# Designing a minibinder against baculoviral IAP repeat-containing protein 5

The surface covered by the binder had two parts. One was a largely hydrophobic helical face of the target, bearing V98, Y99, L101, F102 and I105 and preceded by C94, W96 and T97. The other lay near the target's N-terminus, around S9, F11, W12 and S14. The target was baculoviral IAP repeat-containing protein 5 from Apocrita, or possibly one domain of it.

Target sequence: MDLLPATSSLFWKSVRLGTFQDWPYQSSKDVCSPERMAAAGFFSIRTDDEPDLVECFICSKQLDGWEPTDDPWKEHKDHQPSCAFVKLQKQDECLWTVYELFELIKVYNIKEMEGALKSAKEKIMEEAAKHAEEVPLLFKGLRKNKRGGN

Starting 67-residue minibinder: EMSEAEFRAFMRQLAEFLRNQERGSVYEDGDGFIIYLSSDPDSPLPFRLYVTRDNFRDAPLRFEPFQ

Predicted complex (target, then binder):
Amino acid sequence: MDLLPATSSLFWKSVRLGTFQDWPYQSSKDVCSPERMAAAGFFSIRTDDEPDLVECFICSKQLDGWEPTDDPWKEHKDHQPSCAFVKLQKQDECLWTVYELFELIKVYNIKEMEGALKSAKEKIMEEAAKHAEEVPLLFKGLRKNKRGGN
Amino acid sequence: EMSEAEFRAFMRQLAEFLRNQERGSVYEDGDGFIIYLSSDPDSPLPFRLYVTRDNFRDAPLRFEPFQ
């Protein structure tokens, strides 16, 4: 008996759609609706400073500054024409071939691994910075500058 | 050209992904594979398709509308 799904990921449109709960453009007249945003590959990563910030699940392109008349698919293509999802030109998951599904899975997994590596690198850099702050001013005083003033 | 071994490795990786996502299952059947895809909450009923080395590049995940 499973209490919770083992994984549920932004690879699938339905999961991305769920990230738009507080999206400002939810009227039936809005072109950049949650459904169309998710169909174009976006999920919400909003912050206090950027309440309409979104990211693509394949290319990681981040976009904000949305207007209700903006077409999410057109904006995605215009800003990131090299995205593997954009190049596929099939927003409907049901129309993908088995090959296309797998190719997107490979790109998605690479993106997830790169994110994990970036986080690990940032932790290492933070630890290095802490040790550098412990270096006394004596090391700074040993370095003489040969250049005169400006 | 993909070899038979490469195709089977390809299908096993796909099966693992779909299982981990709870989106489907893949079974060997003869020279090919049967894929069952689960619907999500907002999608049509699950799809069932037969995949071979000869058709995996061209067969969409949904072959035909349900009757």
């Amino acid at each position: 008996m499973d209490l919770l799904p083992a994984t549920s990921s932004l690879f699938w449109k339905s999961v991305r759609l769920g990230t738009f709960q507080d999206w400002p453009y939810q009227s039936s007249k809005d072109v950049c609706s949650p459904e169309r945003m998710a169909a174009a590959g976006f999920f919400s990563i909003r912050t206090d400073d950027e309440p309409d910030l979104v990211e693509c699940f394949i290319c990681s392109k981040q976009l904000d500054g949305w207007e209700p008349t903006d077409d999410p698919w057109k904006e995605h293509k215009d800003h990131q024409p090299s995205c593997a999802f954009v190049k596929l030109q099939k927003q409907d998951e049901c129309l993908w071939t088995v090959y296309e599904l797998f190719e997107l899975i490979k790109v998605y997994n690479i993106k997830e691994m790169e994110g994990a590596l970036k986080s690990a690198k940032e932790k290492i850099m933070e630890e290095a910075a802490k040790h550098a702050e412990e270096v006394p001013l004596l090391f700074k005083g040993l370095r003489k500058n040969k250049r005169g003033g400006n | 050209e993909m070899s038979e071994a490469e195709f089977r490795a390809f299908m096993r990786q796909l099966a693992e992904f779909l299982r981990n996502q709870e989106r489907g299952s893949v079974y060997e059947d003869g020279d090919g594979f049967i894929i069952y895809l689960s619907s999500d909450p907002d999608s049509p009923l699950p799809f069932r398709l037969y995949v071979t080395r000869d058709n995996f590049r061209d067969a969409p995940l949904r072959f035909e509308p349900f009757q």

The binder's first helix spanned both parts, while its loop from F56 to R62 formed backbone hydrogen bonds with target C94, W96 and Y99. All structures and mutational effects came from computation, and none was measured experimentally. Each design was made by mutating the best binder so far, called the template, and was compared with it.

## The end of the first helix and the loops

The first design, Q21→T, scored level with the template. Glutamine had hydrogen-bonded to target S9 and W12. The shorter threonine kept the bond to W12 and lay against S8, S9 and W12, apparently an even trade. The template stayed as it was.

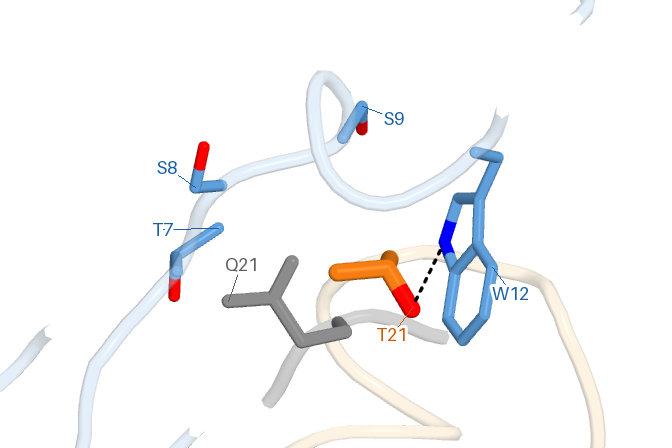
Q21→T near target S8, S9 and W12, with the old side chain in gray, the new one in orange and target residues in blue. Throughout, dashed lines are the polar contacts of just the one model drawn; some don't hold up in repeat predictions, and the text doesn't count them.

F17→D + N20→D + R57→Q was a far poorer predicted binder, with no reliable placement on the target. Binder F17 had rested on target F11, W12 and I105, N20 had made a backbone hydrogen bond with T7, and R57 had lain against Y99. Burying a charged aspartate in place of an aromatic ring is costly, although that mutation was not tested alone.

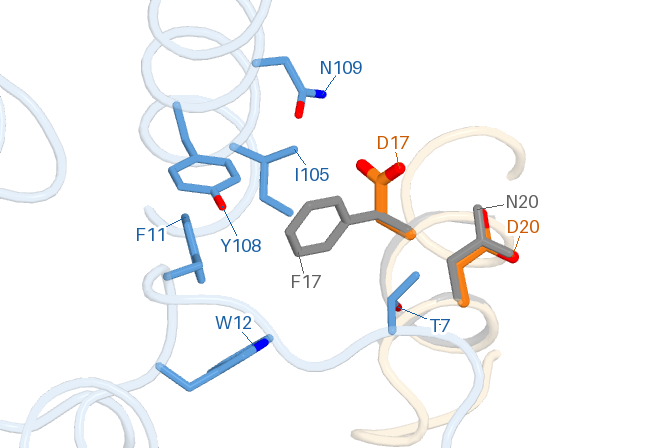
F17→D + N20→D, overlaid on the template's pose, near target T7, F11, W12 and I105.

D58→T left predicted binding essentially unchanged and was not kept. Both side chains only grazed target T97, suggesting that little depended on this charge. Binder F56 gained a backbone hydrogen bond with target V98, to no evident benefit.

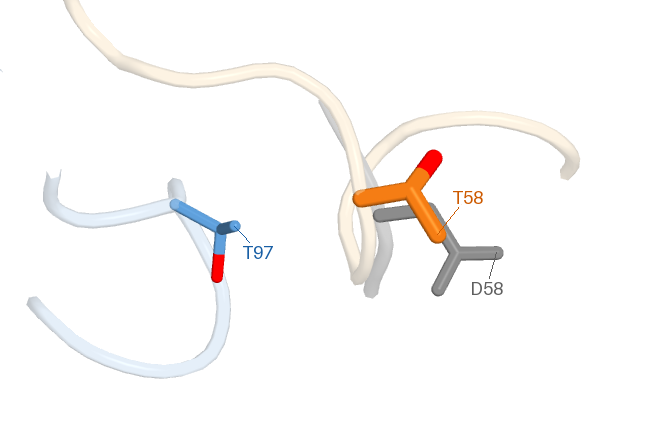
D58→T beside target T97.

R23→F scored below the template. Arginine had leaned on target W12 and hydrogen-bonded to S14, whereas phenylalanine contacted F11 and W12. Binder L37 and P41 picked up contacts, but F17 and L18 both came off W12, and Q21 lost its bond to target S9. The new ring may have disturbed its neighbors' fit around the tryptophan.

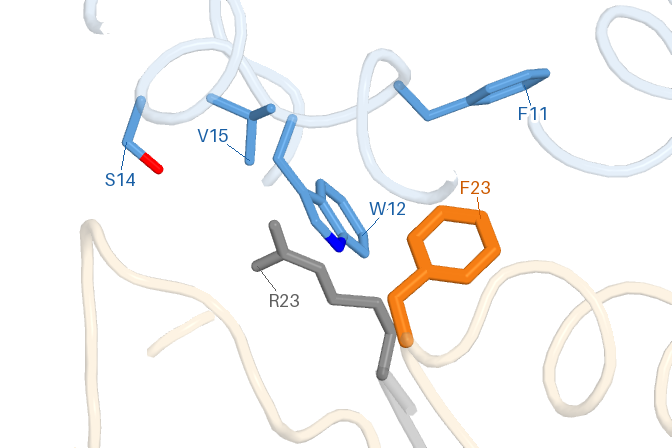
R23→F with target F11, W12, S14 and V15.

## The middle of the first helix and the backbone-bonded loop

With L14→M, predicted binding held steady. Leucine had contacted target L101, and the longer, flexible methionine also reached F102 and I105. Touching more of the hydrophobic face was not enough to displace the template.

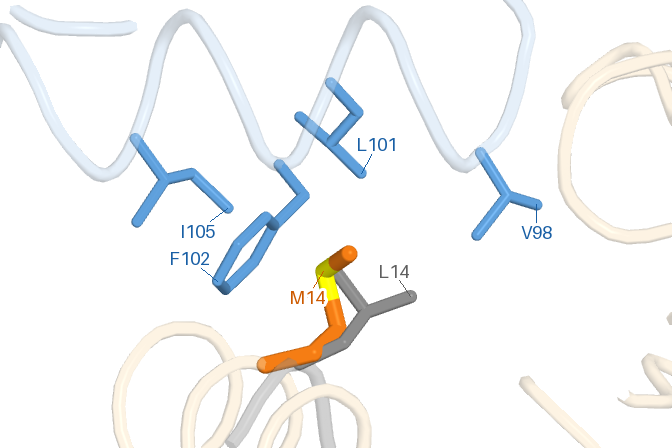
L14→M facing target V98, L101, F102 and I105.

L18→R was predicted to diminish binding greatly. Leucine had sat against target W12, but arginine found no stable partner and the binder shifted. Binder M2 and F10 made new contacts, while Q13, L14 and F17 lost their hold on target F102, L101 and F11, respectively. A long, charged side chain seemed ill suited to this nonpolar site.

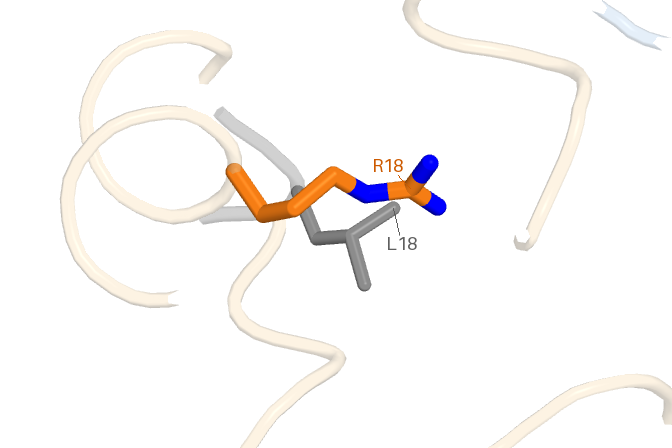
L18→R, with the template overlaid on the variant's pose and no target residue near enough to draw.

R23→N + F47→W + L61→F also scored far below the template, and the binder again moved. Asparagine lacked arginine's bond to target S14 and scarcely reached W12, and binder L18 lost W12 as well. Position 47 made no consistent target contact with either ring. In the loop, F61 preserved leucine's backbone bond to target W96 but no longer nestled against that residue. The damage could not be assigned to one mutation.

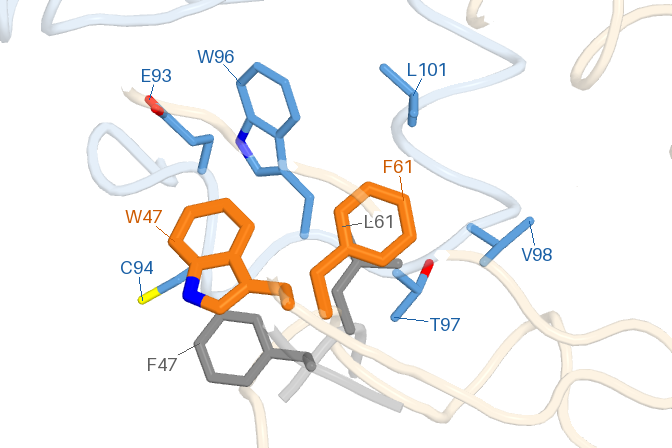
L61→F + F47→W, with target W96, T97, V98 and L101.

For F17→M + P41→Y + R57→A, the prediction was a much poorer binder with no dependable pose. Methionine removed the ring that had met target F11, W12 and I105, alanine removed the side chain lying on Y99, and tyrosine replaced a loop proline that had no regular target contact. Lost packing and an altered loop could both have contributed.

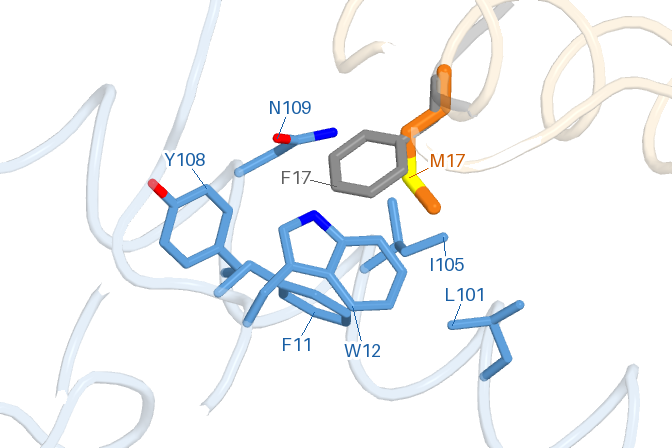
F17→M, overlaid on the template's pose, among target F11, W12, I105 and Y108.

L18→I + L61→I + R62→E scored far below the template and likewise could not be placed with confidence. Binder L18 had contacted target W12, L61 had fitted against W96, T97, V98 and L101, and both L61 and R62 had made backbone bonds to the target. Isoleucine branches closer to the backbone than leucine, and glutamate reverses arginine's charge, so any of the three might have upset the fit. The starting design remained the template.

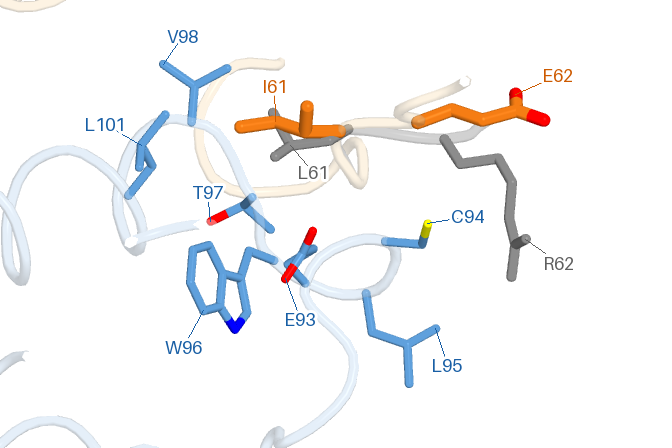
L61→I + R62→E along target C94, W96, T97, V98 and L101.

## The helix face opposite target V98 and F102

F10→M was predicted to boost binding and became the new template. Phenylalanine had contacted target V98 and F102, while methionine retained only F102. Binder R23 also lost its bond to target S14, which was evidently dispensable. The contacts did not explain the gain, though a flexible side chain may have settled more easily against F102 than a rigid ring.

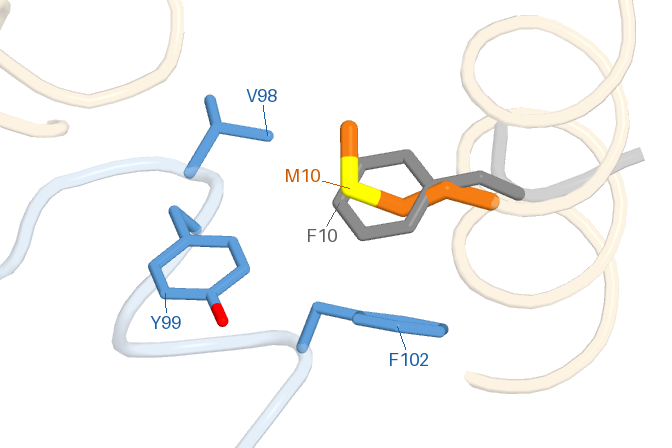
F10→M near target V98, Y99 and F102.

Q13→M scored on a par with this template and was set aside. Glutamine already lay against target F102, and methionine extended the contact to I105 and K106. As at position 14, a wider reach brought no clear reward.

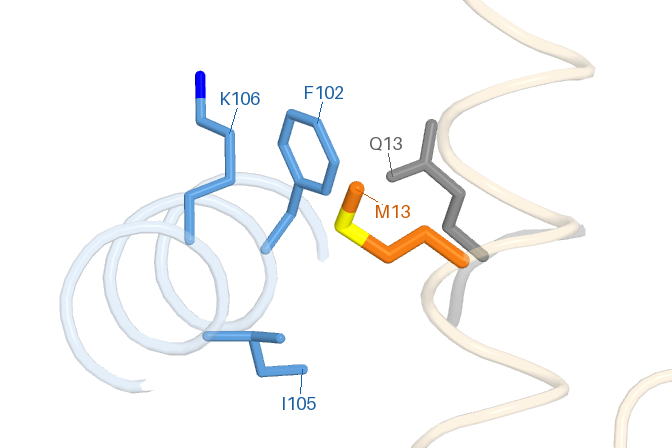
Q13→M beside target F102, I105 and K106.

L14→I gave a better predicted binder and was carried forward with M10. The side chain's contact moved from target L101 to F102, which binder M10 and Q13 also touched. Since methionine had reached F102 without benefit, albeit in the starting design, isoleucine's compact, branched shape may have mattered more than the contact itself.

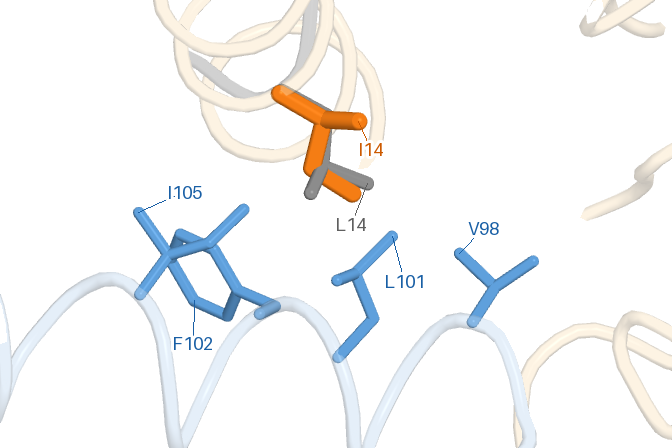
L14→I facing target V98, L101, F102 and I105.

M11→W was predicted to diminish binding sharply. Like methionine, tryptophan only brushed target V98. Binder E22 gained a contact with target T7, but F56 lost both its packing and the backbone bond it had with V98 in this template. The bulky indole probably disturbed the way the loop sat on the target.

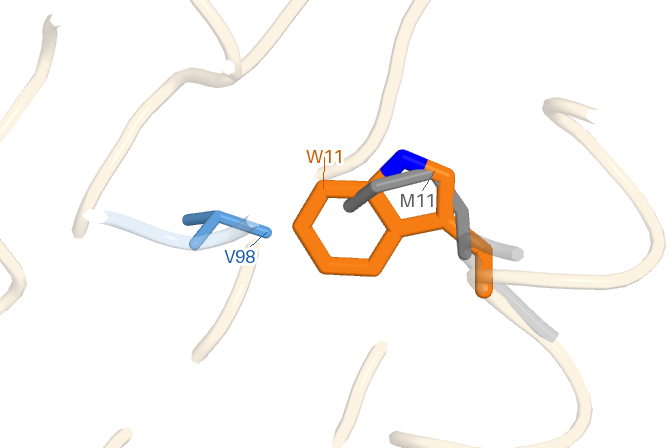
M11→W near target V98.

## Around target W12 and the V98 backbone

F17→I scored far below the template. The phenylalanine ring had spanned target F11, I105, Y108 and N109, whereas isoleucine reached only T7 and I105. The backbone bond to target V98 also passed from binder F56 to A59. This single mutation suggested that hydrophobicity alone was insufficient at position 17, where a broad ring bridged the two parts of the site.

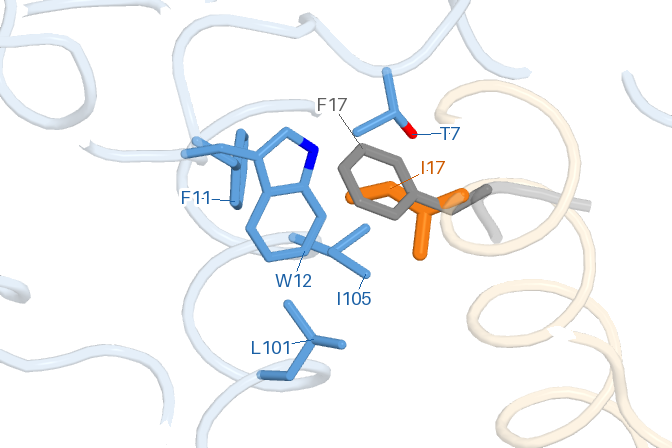
F17→I, with the template overlaid on the variant's pose, near target T7, F11, W12 and I105.

M2→G + M11→W + Q21→M was a far poorer predicted binder. Glycine gave up a slight contact with target Y99, and M21 lay against S8 and W12 but lacked glutamine's hydrogen bonds. Binder W11 now pressed on target V98, and A59 bonded to its backbone, yet F56 again lost V98 and L18 lost W12. M11→W had been damaging alone and may have been sufficient here.

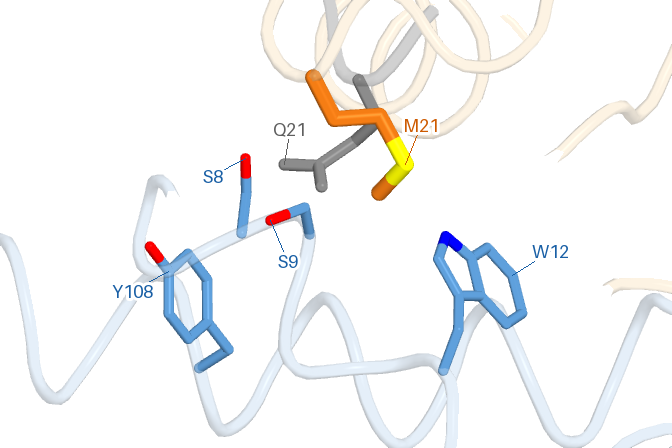
Q21→M with target S8, S9, W12 and Y108.

Q21→T + D58→T + A59→L scored above the template and replaced it. T21 gave up glutamine's bond to target S9 but kept the one to W12 and lay against both residues, while T58 still only grazed T97. Where alanine had hardly met the target, L59 packed against V98 and bonded to its backbone. Binder R57 gained a backbone bond to target T97, although P60 and L61 lost contacts with L95 and T97, respectively. Both threonines had been neutral individually in the starting design, making L59 the likeliest source of the gain, but it was never tested alone.

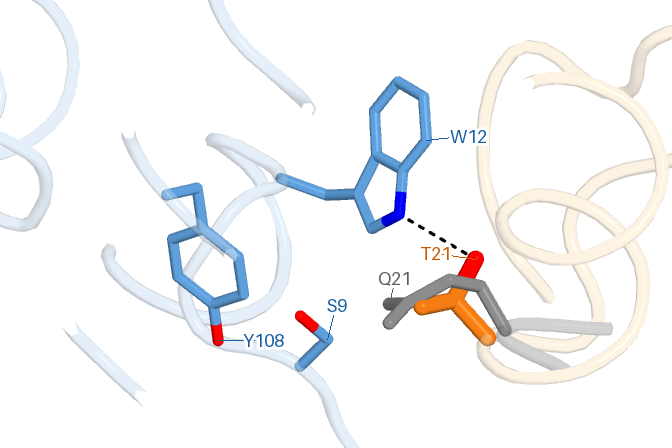
Q21→T beside target S9, W12 and Y108.

## What the target favored

The best design overall carried F10→M + L14→I + Q21→T + D58→T + A59→L. It scored far above the starting design, and its interface was predicted with confidence.

Final sequence: EMSEAEFRAMMRQIAEFLRNTERGSVYEDGDGFIIYLSSDPDSPLPFRLYVTRDNFRTLPLRFEPFQ

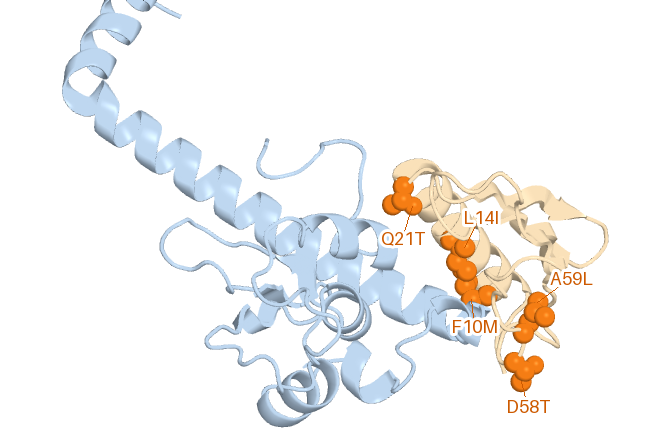
The final complex, with the target in pale blue, the binder in pale orange and side chains that differ from the start as orange spheres.

The predictions favored a helix that joined the two parts of the target surface. Binder position 17 called for phenylalanine, reaching target F11, W12, I105, Y108 and N109, and every design that replaced it scored far lower. Around target W12, the preferred arrangement was leucine at 18, a hydrogen-bonding glutamine or threonine at 21, and arginine at 23. Against target F102, medium-sized nonpolar side chains did best, with methionine at 10 and isoleucine at 14, while position 13 accepted glutamine or methionine.

The binder's loop supplied the other half of the interface, with F56, R57, L59, L61 and R62 hydrogen-bonding along the target backbone from C94 to Y99. Nonpolar side chains at 56, 59 and 61 enclosed target V98 together with binder I35 and V51. The predictions argued against tryptophan at 11, arginine at 18, phenylalanine at 23 and a smaller side chain at 17, and against adding contacts at the expense of the existing fit around target W12 and V98.